# Fitting a Minibinder to the Side of a Helical Bundle

The side of a helical bundle poses a problem of mixed chemistry. Leucine, isoleucine and methionine lie among histidines, amides and charged groups, so a binder must cover nonpolar surface without depriving polar atoms of partners. Here the target is a four-helix bundle copper-binding protein from Pseudomonadota, and the binder is a 92-residue design that meets it with helices 1 and 3.

Target sequence: MSQSSHSEHATQTCIDACNLCHQICLHTAMTHCIETSGKHVKAKHLRLMINCAEICQTTGNFQLTGSHFLPRLYELCAEICEACAAECDEIGDMNDCAVACQKCADRCRQMLGAQQ

Starting binder: SAMRQILRNDYENAQRAYQGLRRLRDRFLEAGVSEEDHAEAIRLLERFQRRFEELSRQPDPSPEALAEAQRRFQEAKRAMRRLLRIFLRYLD

All structures and binding outcomes described here come from computation, not from experiment. Each step alters the parent, the best design so far, and its substitutions are carried forward only when the variant becomes the new parent. Substitutions are always in the binder, and target residues are labelled as such.

## The ridge around target Ile34

Step 1 changes arginine 27 to leucine, and predicted affinity decreases. The arginine lies against target Ile34 and hydrogen bonds to that residue's backbone and to target Ser37. Leucine could supply nonpolar contact but neither bond, which may explain the loss. The variant cannot be placed reliably on the target, so its contacts are unknown.

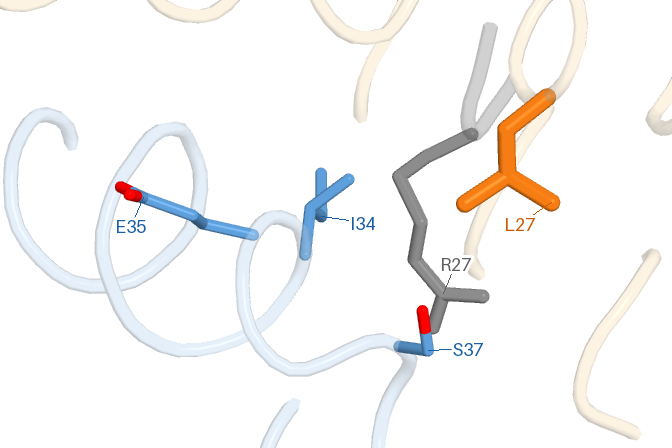
Arginine 27 (gray, the old side chain) to leucine (orange, the new one), with target Ile34, Glu35 and Ser37 in blue. Dashes in these pictures mark polar contacts in a single prediction; only those that persist from model to model count as bonds in the text.

Step 2 combines leucine 24 to asparagine with arginine 85 to glutamate. The modelled interface improves, and both substitutions enter the parent. Leu24 rests against target Ile34 and Glu35, whereas Asn24 keeps the Ile34 contact and hydrogen bonds to the backbone of target Met30 and Thr31. Binder Leu21 also gains contact with target Met30. Position 85 has no consistent partner in either form, so the amide is the likelier cause, although it is not tested alone.

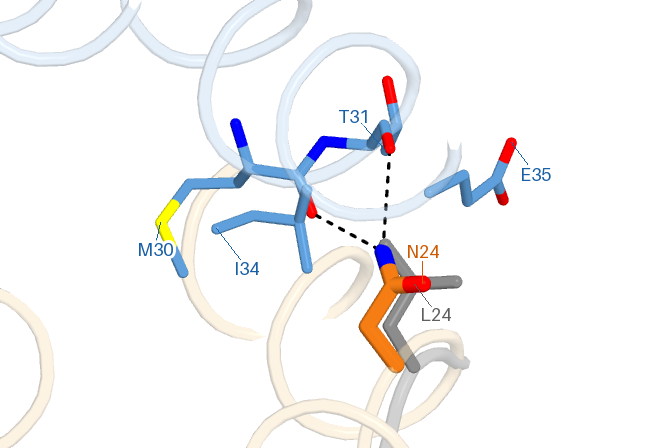
Leucine 24 to asparagine, beside target Met30, Thr31, Ile34 and Glu35.

## The central patch at target Leu26 and Met30

Step 3 changes alanine 17 to glutamate and lysine 77 to alanine. The variant is predicted to bind better and becomes the parent. Ala17 only grazes target Leu26 and Met30, while the longer glutamate reaches across target Leu26 and His27. Ala77 gives up the lysine's hydrogen bond to target Gln57. The binder shifts, its Asp10 trading target Gln57 for Gln23, so the gain could reflect the filled space, the new seating or both.

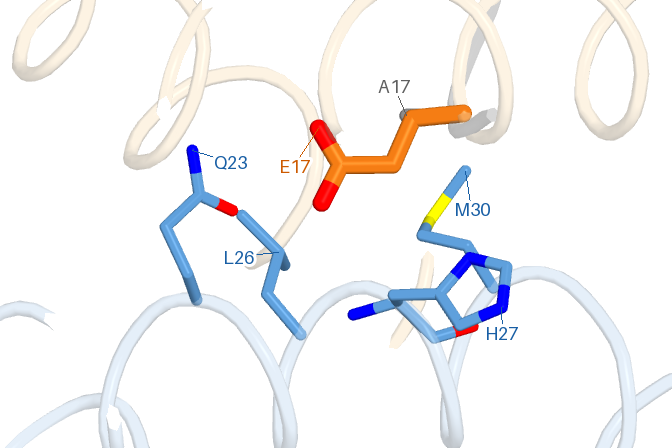
Alanine 17 to glutamate near target Leu26, His27 and Met30, with the old binder laid onto the new pose.

In step 4, arginine 23 to alanine with methionine 80 to phenylalanine is strongly disfavored by the calculation. Alanine loses the salt bridge to target Glu35. Met80 touches target Leu26 and Met30, but the stiffer ring meets only Met30, and the binder moves. Lost charge pairing and poorer central fit are both plausible causes.

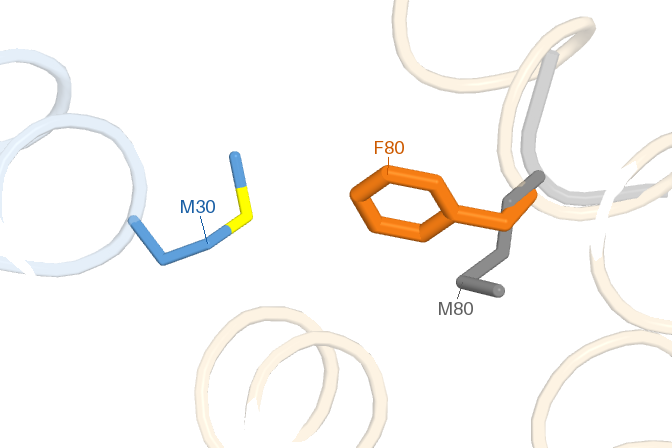
Methionine 80 to phenylalanine beside target Met30, with the old binder superimposed on the new pose.

## The surface from target Ile34 to Ile50

Step 5 changes glutamate 17 to methionine and phenylalanine 87 to tryptophan, and the modelled interface deteriorates. Methionine keeps the contacts with target Leu26 and His27. Tryptophan retains target Ile34 and adds Ser37 and Leu46. These contacts do not explain the decline: touching more residues need not mean fitting better.

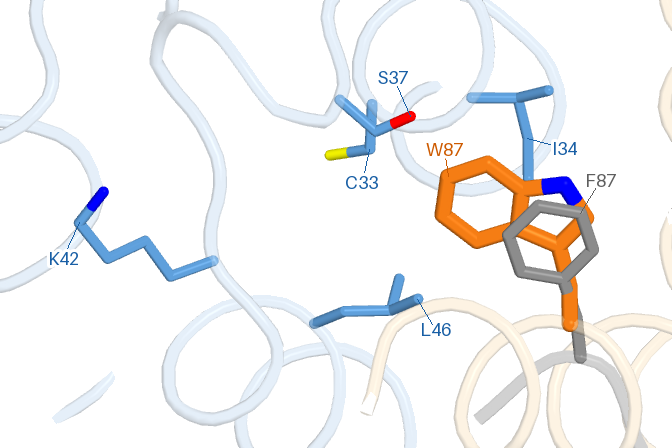
Phenylalanine 87 to tryptophan, among target Ile34, Ser37 and Leu46.

Step 6 pairs phenylalanine 28 to isoleucine with aspartate 92 to asparagine. Predicted affinity decreases sharply. The ring spans target Met30 and Ile34, whereas isoleucine reaches only Ile34. Asparagine resembles aspartate in shape but lacks its charge, and the salt bridge to target Arg47 disappears. Either loss could account for the result.

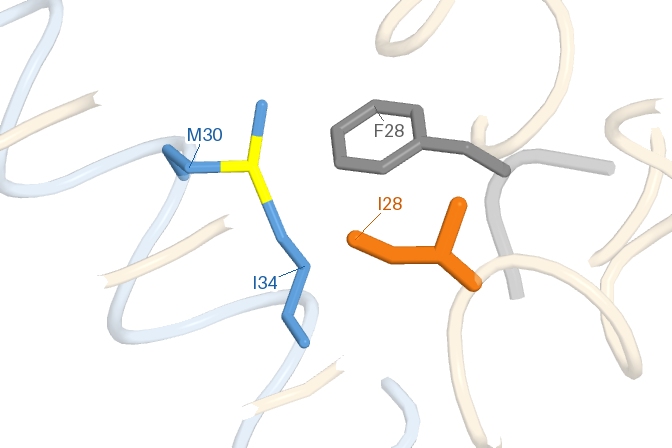
Phenylalanine 28 to isoleucine, with target Met30 and Ile34.

Step 7 makes a single substitution, asparagine 24 to aspartate, and the variant is predicted to bind worse. Contact with target Ile34 survives, but the hydrogen bond to target Glu35 is lost, as is that residue's salt bridge with binder Arg23. An amide can donate hydrogen bonds and a carboxylate cannot. The added negative charge probably also repels the target glutamate.

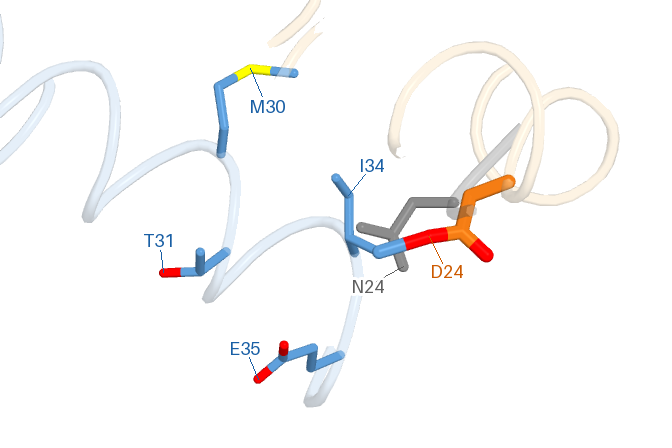
Asparagine 24 to aspartate, near target Met30, Thr31, Ile34 and Glu35.

Step 8 changes alanine 77 to valine and leucine 88 to isoleucine. The modelled interface deteriorates markedly. Ile88 keeps target Leu46, Arg47 and Ile50 but loses Ala43. Val77 meets target Leu26 more fully, while nearby binder Phe73 and Gln74 lose target His22 and Asn61, respectively. Both new side chains branch at the beta carbon, which may disturb packing and generally suits a helix less well.

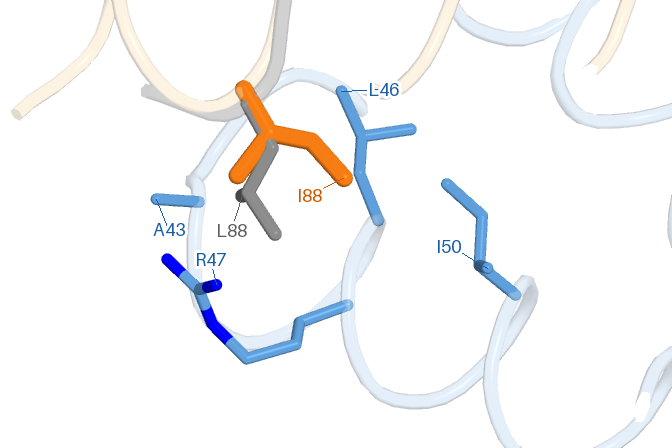
Leucine 88 to isoleucine, facing target Ala43, Leu46, Arg47 and Ile50.

In step 9, arginine 16 to histidine accompanies phenylalanine 87 to lysine, and the design is predicted to bind much worse. His16 adds target Leu26 to the existing His27 contact. Lys87 still touches target Ile34 and hydrogen bonds to Ser37, and the binder shifts. Putting a charge where a ring covered nonpolar surface is a likely cost, though the histidine may contribute.

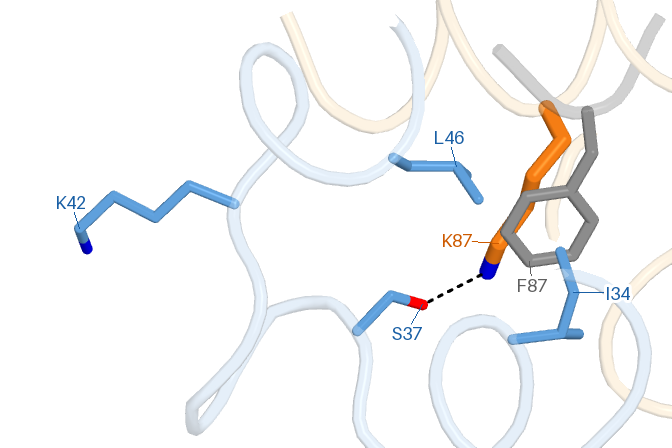
Phenylalanine 87 to lysine, with target Ile34, Ser37, Lys42 and Leu46.

Step 10 changes leucine 88 to aspartate and leucine 91 to tyrosine. The pair is heavily disfavored by the calculation, and no dependable binding arrangement emerges. In the parent, both leucines touch target Ala43, and Leu88 also covers target Leu46, Arg47 and Ile50. Burying a carboxylate here probably costs more than the nearby arginine can repay, and the tyrosine may add crowding.

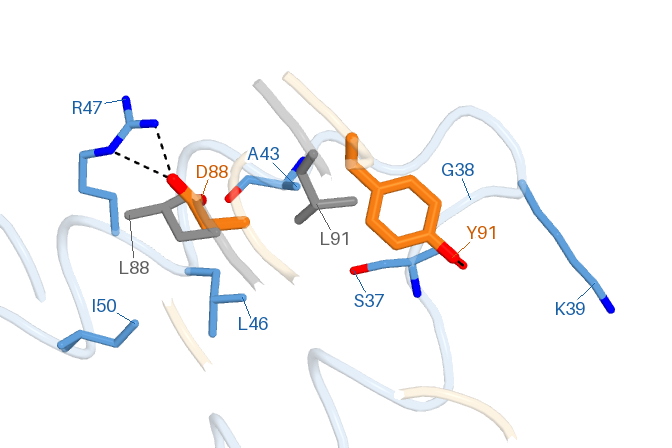
Leucine 88 to aspartate and leucine 91 to tyrosine, near target Ser37, Ala43, Leu46, Arg47 and Ile50.

## Helix 1 along target His22 to Glu35

Step 11 changes arginine 16 to isoleucine. Predicted affinity increases greatly, and this variant becomes the parent. Arginine contacts only target His27, whereas isoleucine nestles among target Gln23, Leu26 and His27. The binder reseats, bringing its Ala2 and Gln5 onto target Leu64 and its Ile6 onto target Asn61, while its Asp10 and Asn13 release target Gln23.

Because this substitution is made alone, the gain belongs to it. A compact hydrocarbon apparently suits this patch better than a long, charged chain. Beta branching is evidently no general obstacle.

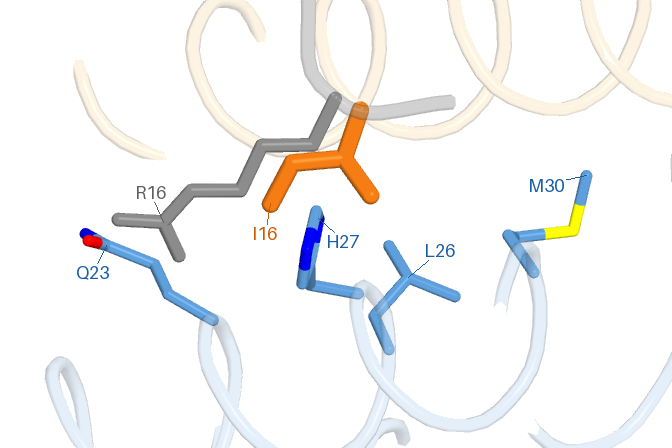
Arginine 16 to isoleucine near target Gln23, Leu26 and His27, with the old binder overlaid on the new pose.

Step 12 combines glutamate 17 to tyrosine with arginine 23 to alanine, and the design is predicted to bind worse. Tyrosine keeps target Leu26 and adds Met30, but alanine abandons target Thr31 and the Glu35 salt bridge. Binder Asp10 also loses the hydrogen bond it makes to target Gln57 in this parent. The added nonpolar contact seems insufficient to offset these losses.

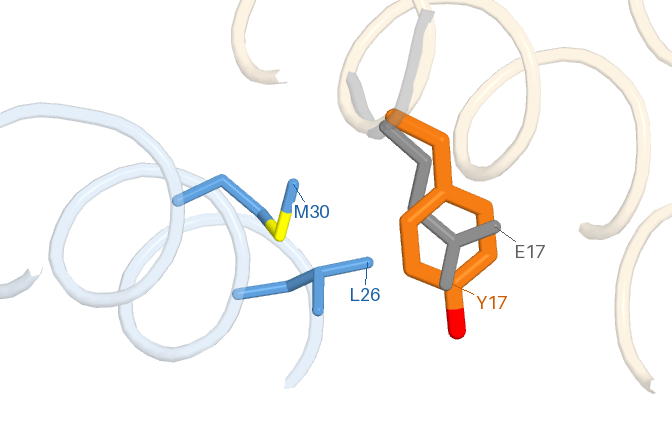
Glutamate 17 to tyrosine, beside target Leu26 and Met30.

In step 13, alanine 2 to isoleucine with arginine 23 to glutamine leaves predicted affinity essentially unchanged, so the parent stays. Position 2 touches target Leu64 either way. Glutamine keeps target Thr31 but loses the salt bridge, while binder Asn9 and Gln19 gain hydrogen bonds to target Asn61 and His27. The bridge thus appears dispensable, at least when other contacts compensate.

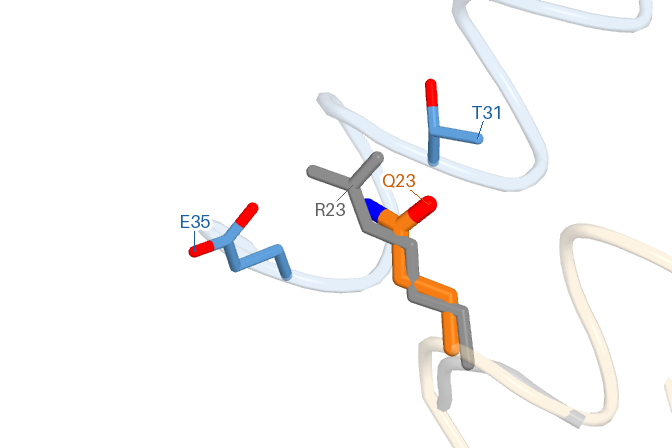
Arginine 23 to glutamine, with target Thr31 and Glu35.

Step 14 changes glutamate 12 to alanine, which is neutral in the calculation and is not retained. Both side chains touch target Gln23, suggesting that the carboxylate contributes little.

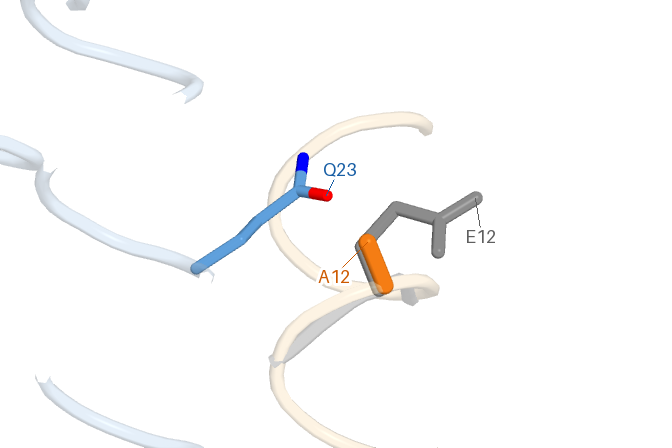
Glutamate 12 to alanine, next to target Gln23.

Step 15 changes asparagine 13 to tyrosine and arginine 23 to glutamate. The modelled interface deteriorates severely. Asn13 hydrogen bonds to target His22 and touches Leu26. Tyrosine instead meets target Leu20, Gln23, Ile24 and His27, and the start of helix 1 leaves target Asn61 and Leu64. Binder Glu23 finds no lasting partner. The ring may be too large for the original seat, and the acid may be repelled by target Glu35.

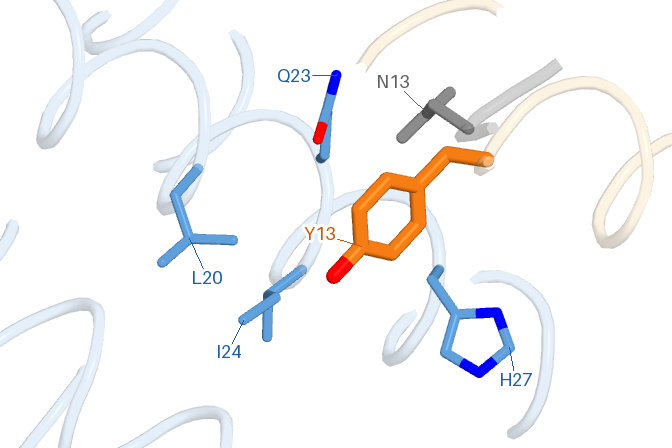
Asparagine 13 to tyrosine near target Leu20, Gln23, Ile24 and His27, with the old binder laid onto the new pose.

## The rim and the patch beside target Ala43

Step 16 pairs arginine 23 to tryptophan with leucine 91 to phenylalanine. Predicted binding is about the same, and neither is kept. Tryptophan replaces the salt bridge to target Glu35 with a hydrogen bond and close contact. Phe91 meets target Val41 in place of Ser37 and Ala43. These exchanges appear roughly to balance.

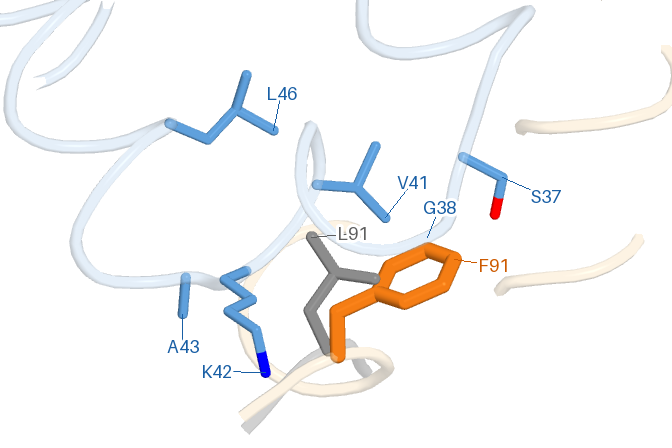
Leucine 91 to phenylalanine, among target Ser37, Val41 and Ala43.

Step 17 changes aspartate 10 to glutamate and glutamate 12 to alanine. The modelled interface is no better or worse, and the parent stands. Glu10 only brushes target Gln57, losing the hydrogen bond, while Ala12 still touches target Gln23. Binder Asn9 gains a hydrogen bond to target Asn19, which may compensate.

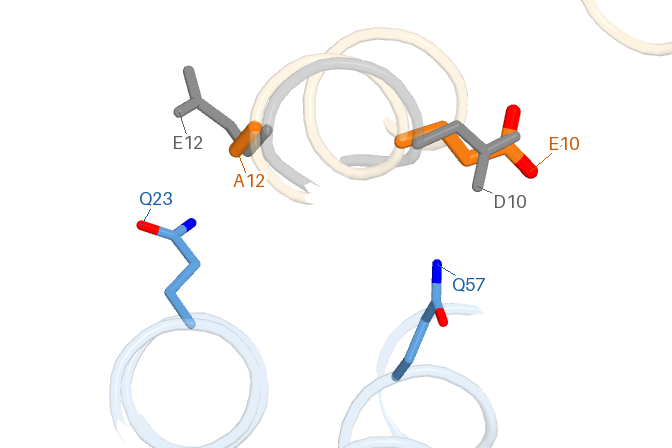
Glutamate 12 to alanine and aspartate 10 to glutamate, with target Gln23 and Gln57.

Step 18 combines asparagine 24 to aspartate with leucine 88 to phenylalanine, and predicted affinity decreases steeply. Aspartate loses the hydrogen bond to the backbone of target Met30 and sets its negative charge near target Glu35. Phe88 keeps target Leu46 and Arg47 but exchanges Ala43 for Ile50. The aspartate alone does less damage in step 7, suggesting an added cost from the ring, although the parents differ.

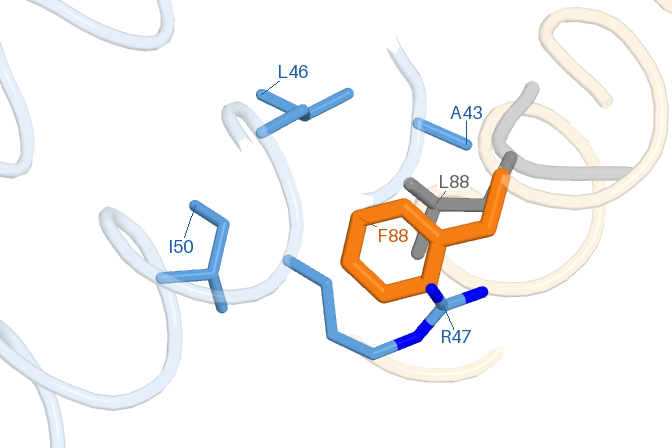
Leucine 88 to phenylalanine, beside target Ala43, Leu46, Arg47 and Ile50.

## The interface as a whole

The best design is the one from step 11, which is predicted to bind far better than the starting binder. It carries arginine 16 to isoleucine, alanine 17 to glutamate, leucine 24 to asparagine, lysine 77 to alanine and arginine 85 to glutamate.

Final binder: SAMRQILRNDYENAQIEYQGLRRNRDRFLEAGVSEEDHAEAIRLLERFQRRFEELSRQPDPSPEALAEAQRRFQEAARAMRRLLEIFLRYLD

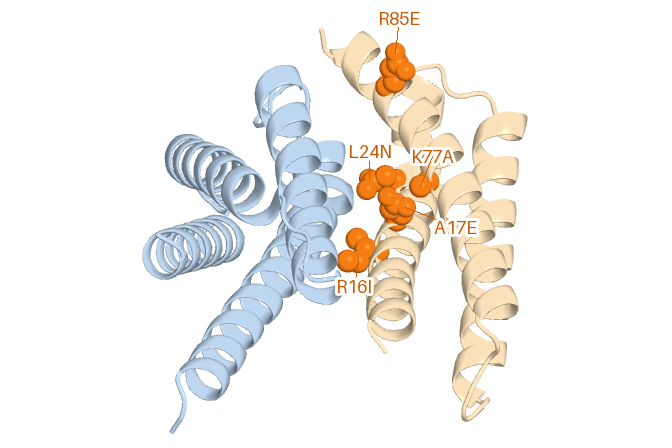
The final complex, with the target pale blue, the binder pale orange and side chains that differ from the start as orange spheres.

On binder helix 1, the predictions favor a compact nonpolar side chain at position 16, against target Gln23, Leu26 and His27, and a neutral hydrogen bond donor at position 24. They also prefer arginine to leucine at position 27, where it bonds to target Ser37 and the Ile34 backbone. Single substitutions support all three preferences.

Paired substitutions give less certain guidance. They favor keeping binder Phe28, Met80 and Phe87 over target Met30, Ile34 and Leu46, and binder Leu88 within reach of target Ala43. Around this nonpolar core, they favor a small amide at position 13 facing target His22 and an acid at position 92 facing target Arg47.

Binder positions 2, 10 and 12 appear tolerant, and position 23 accepts arginine, glutamine or tryptophan, all of which reach the target. The calculation disfavors designs with alanine at 23, an acid at 23 or 24 near target Glu35, a charge at 87 or 88, or a reshaped side chain in place of Leu88.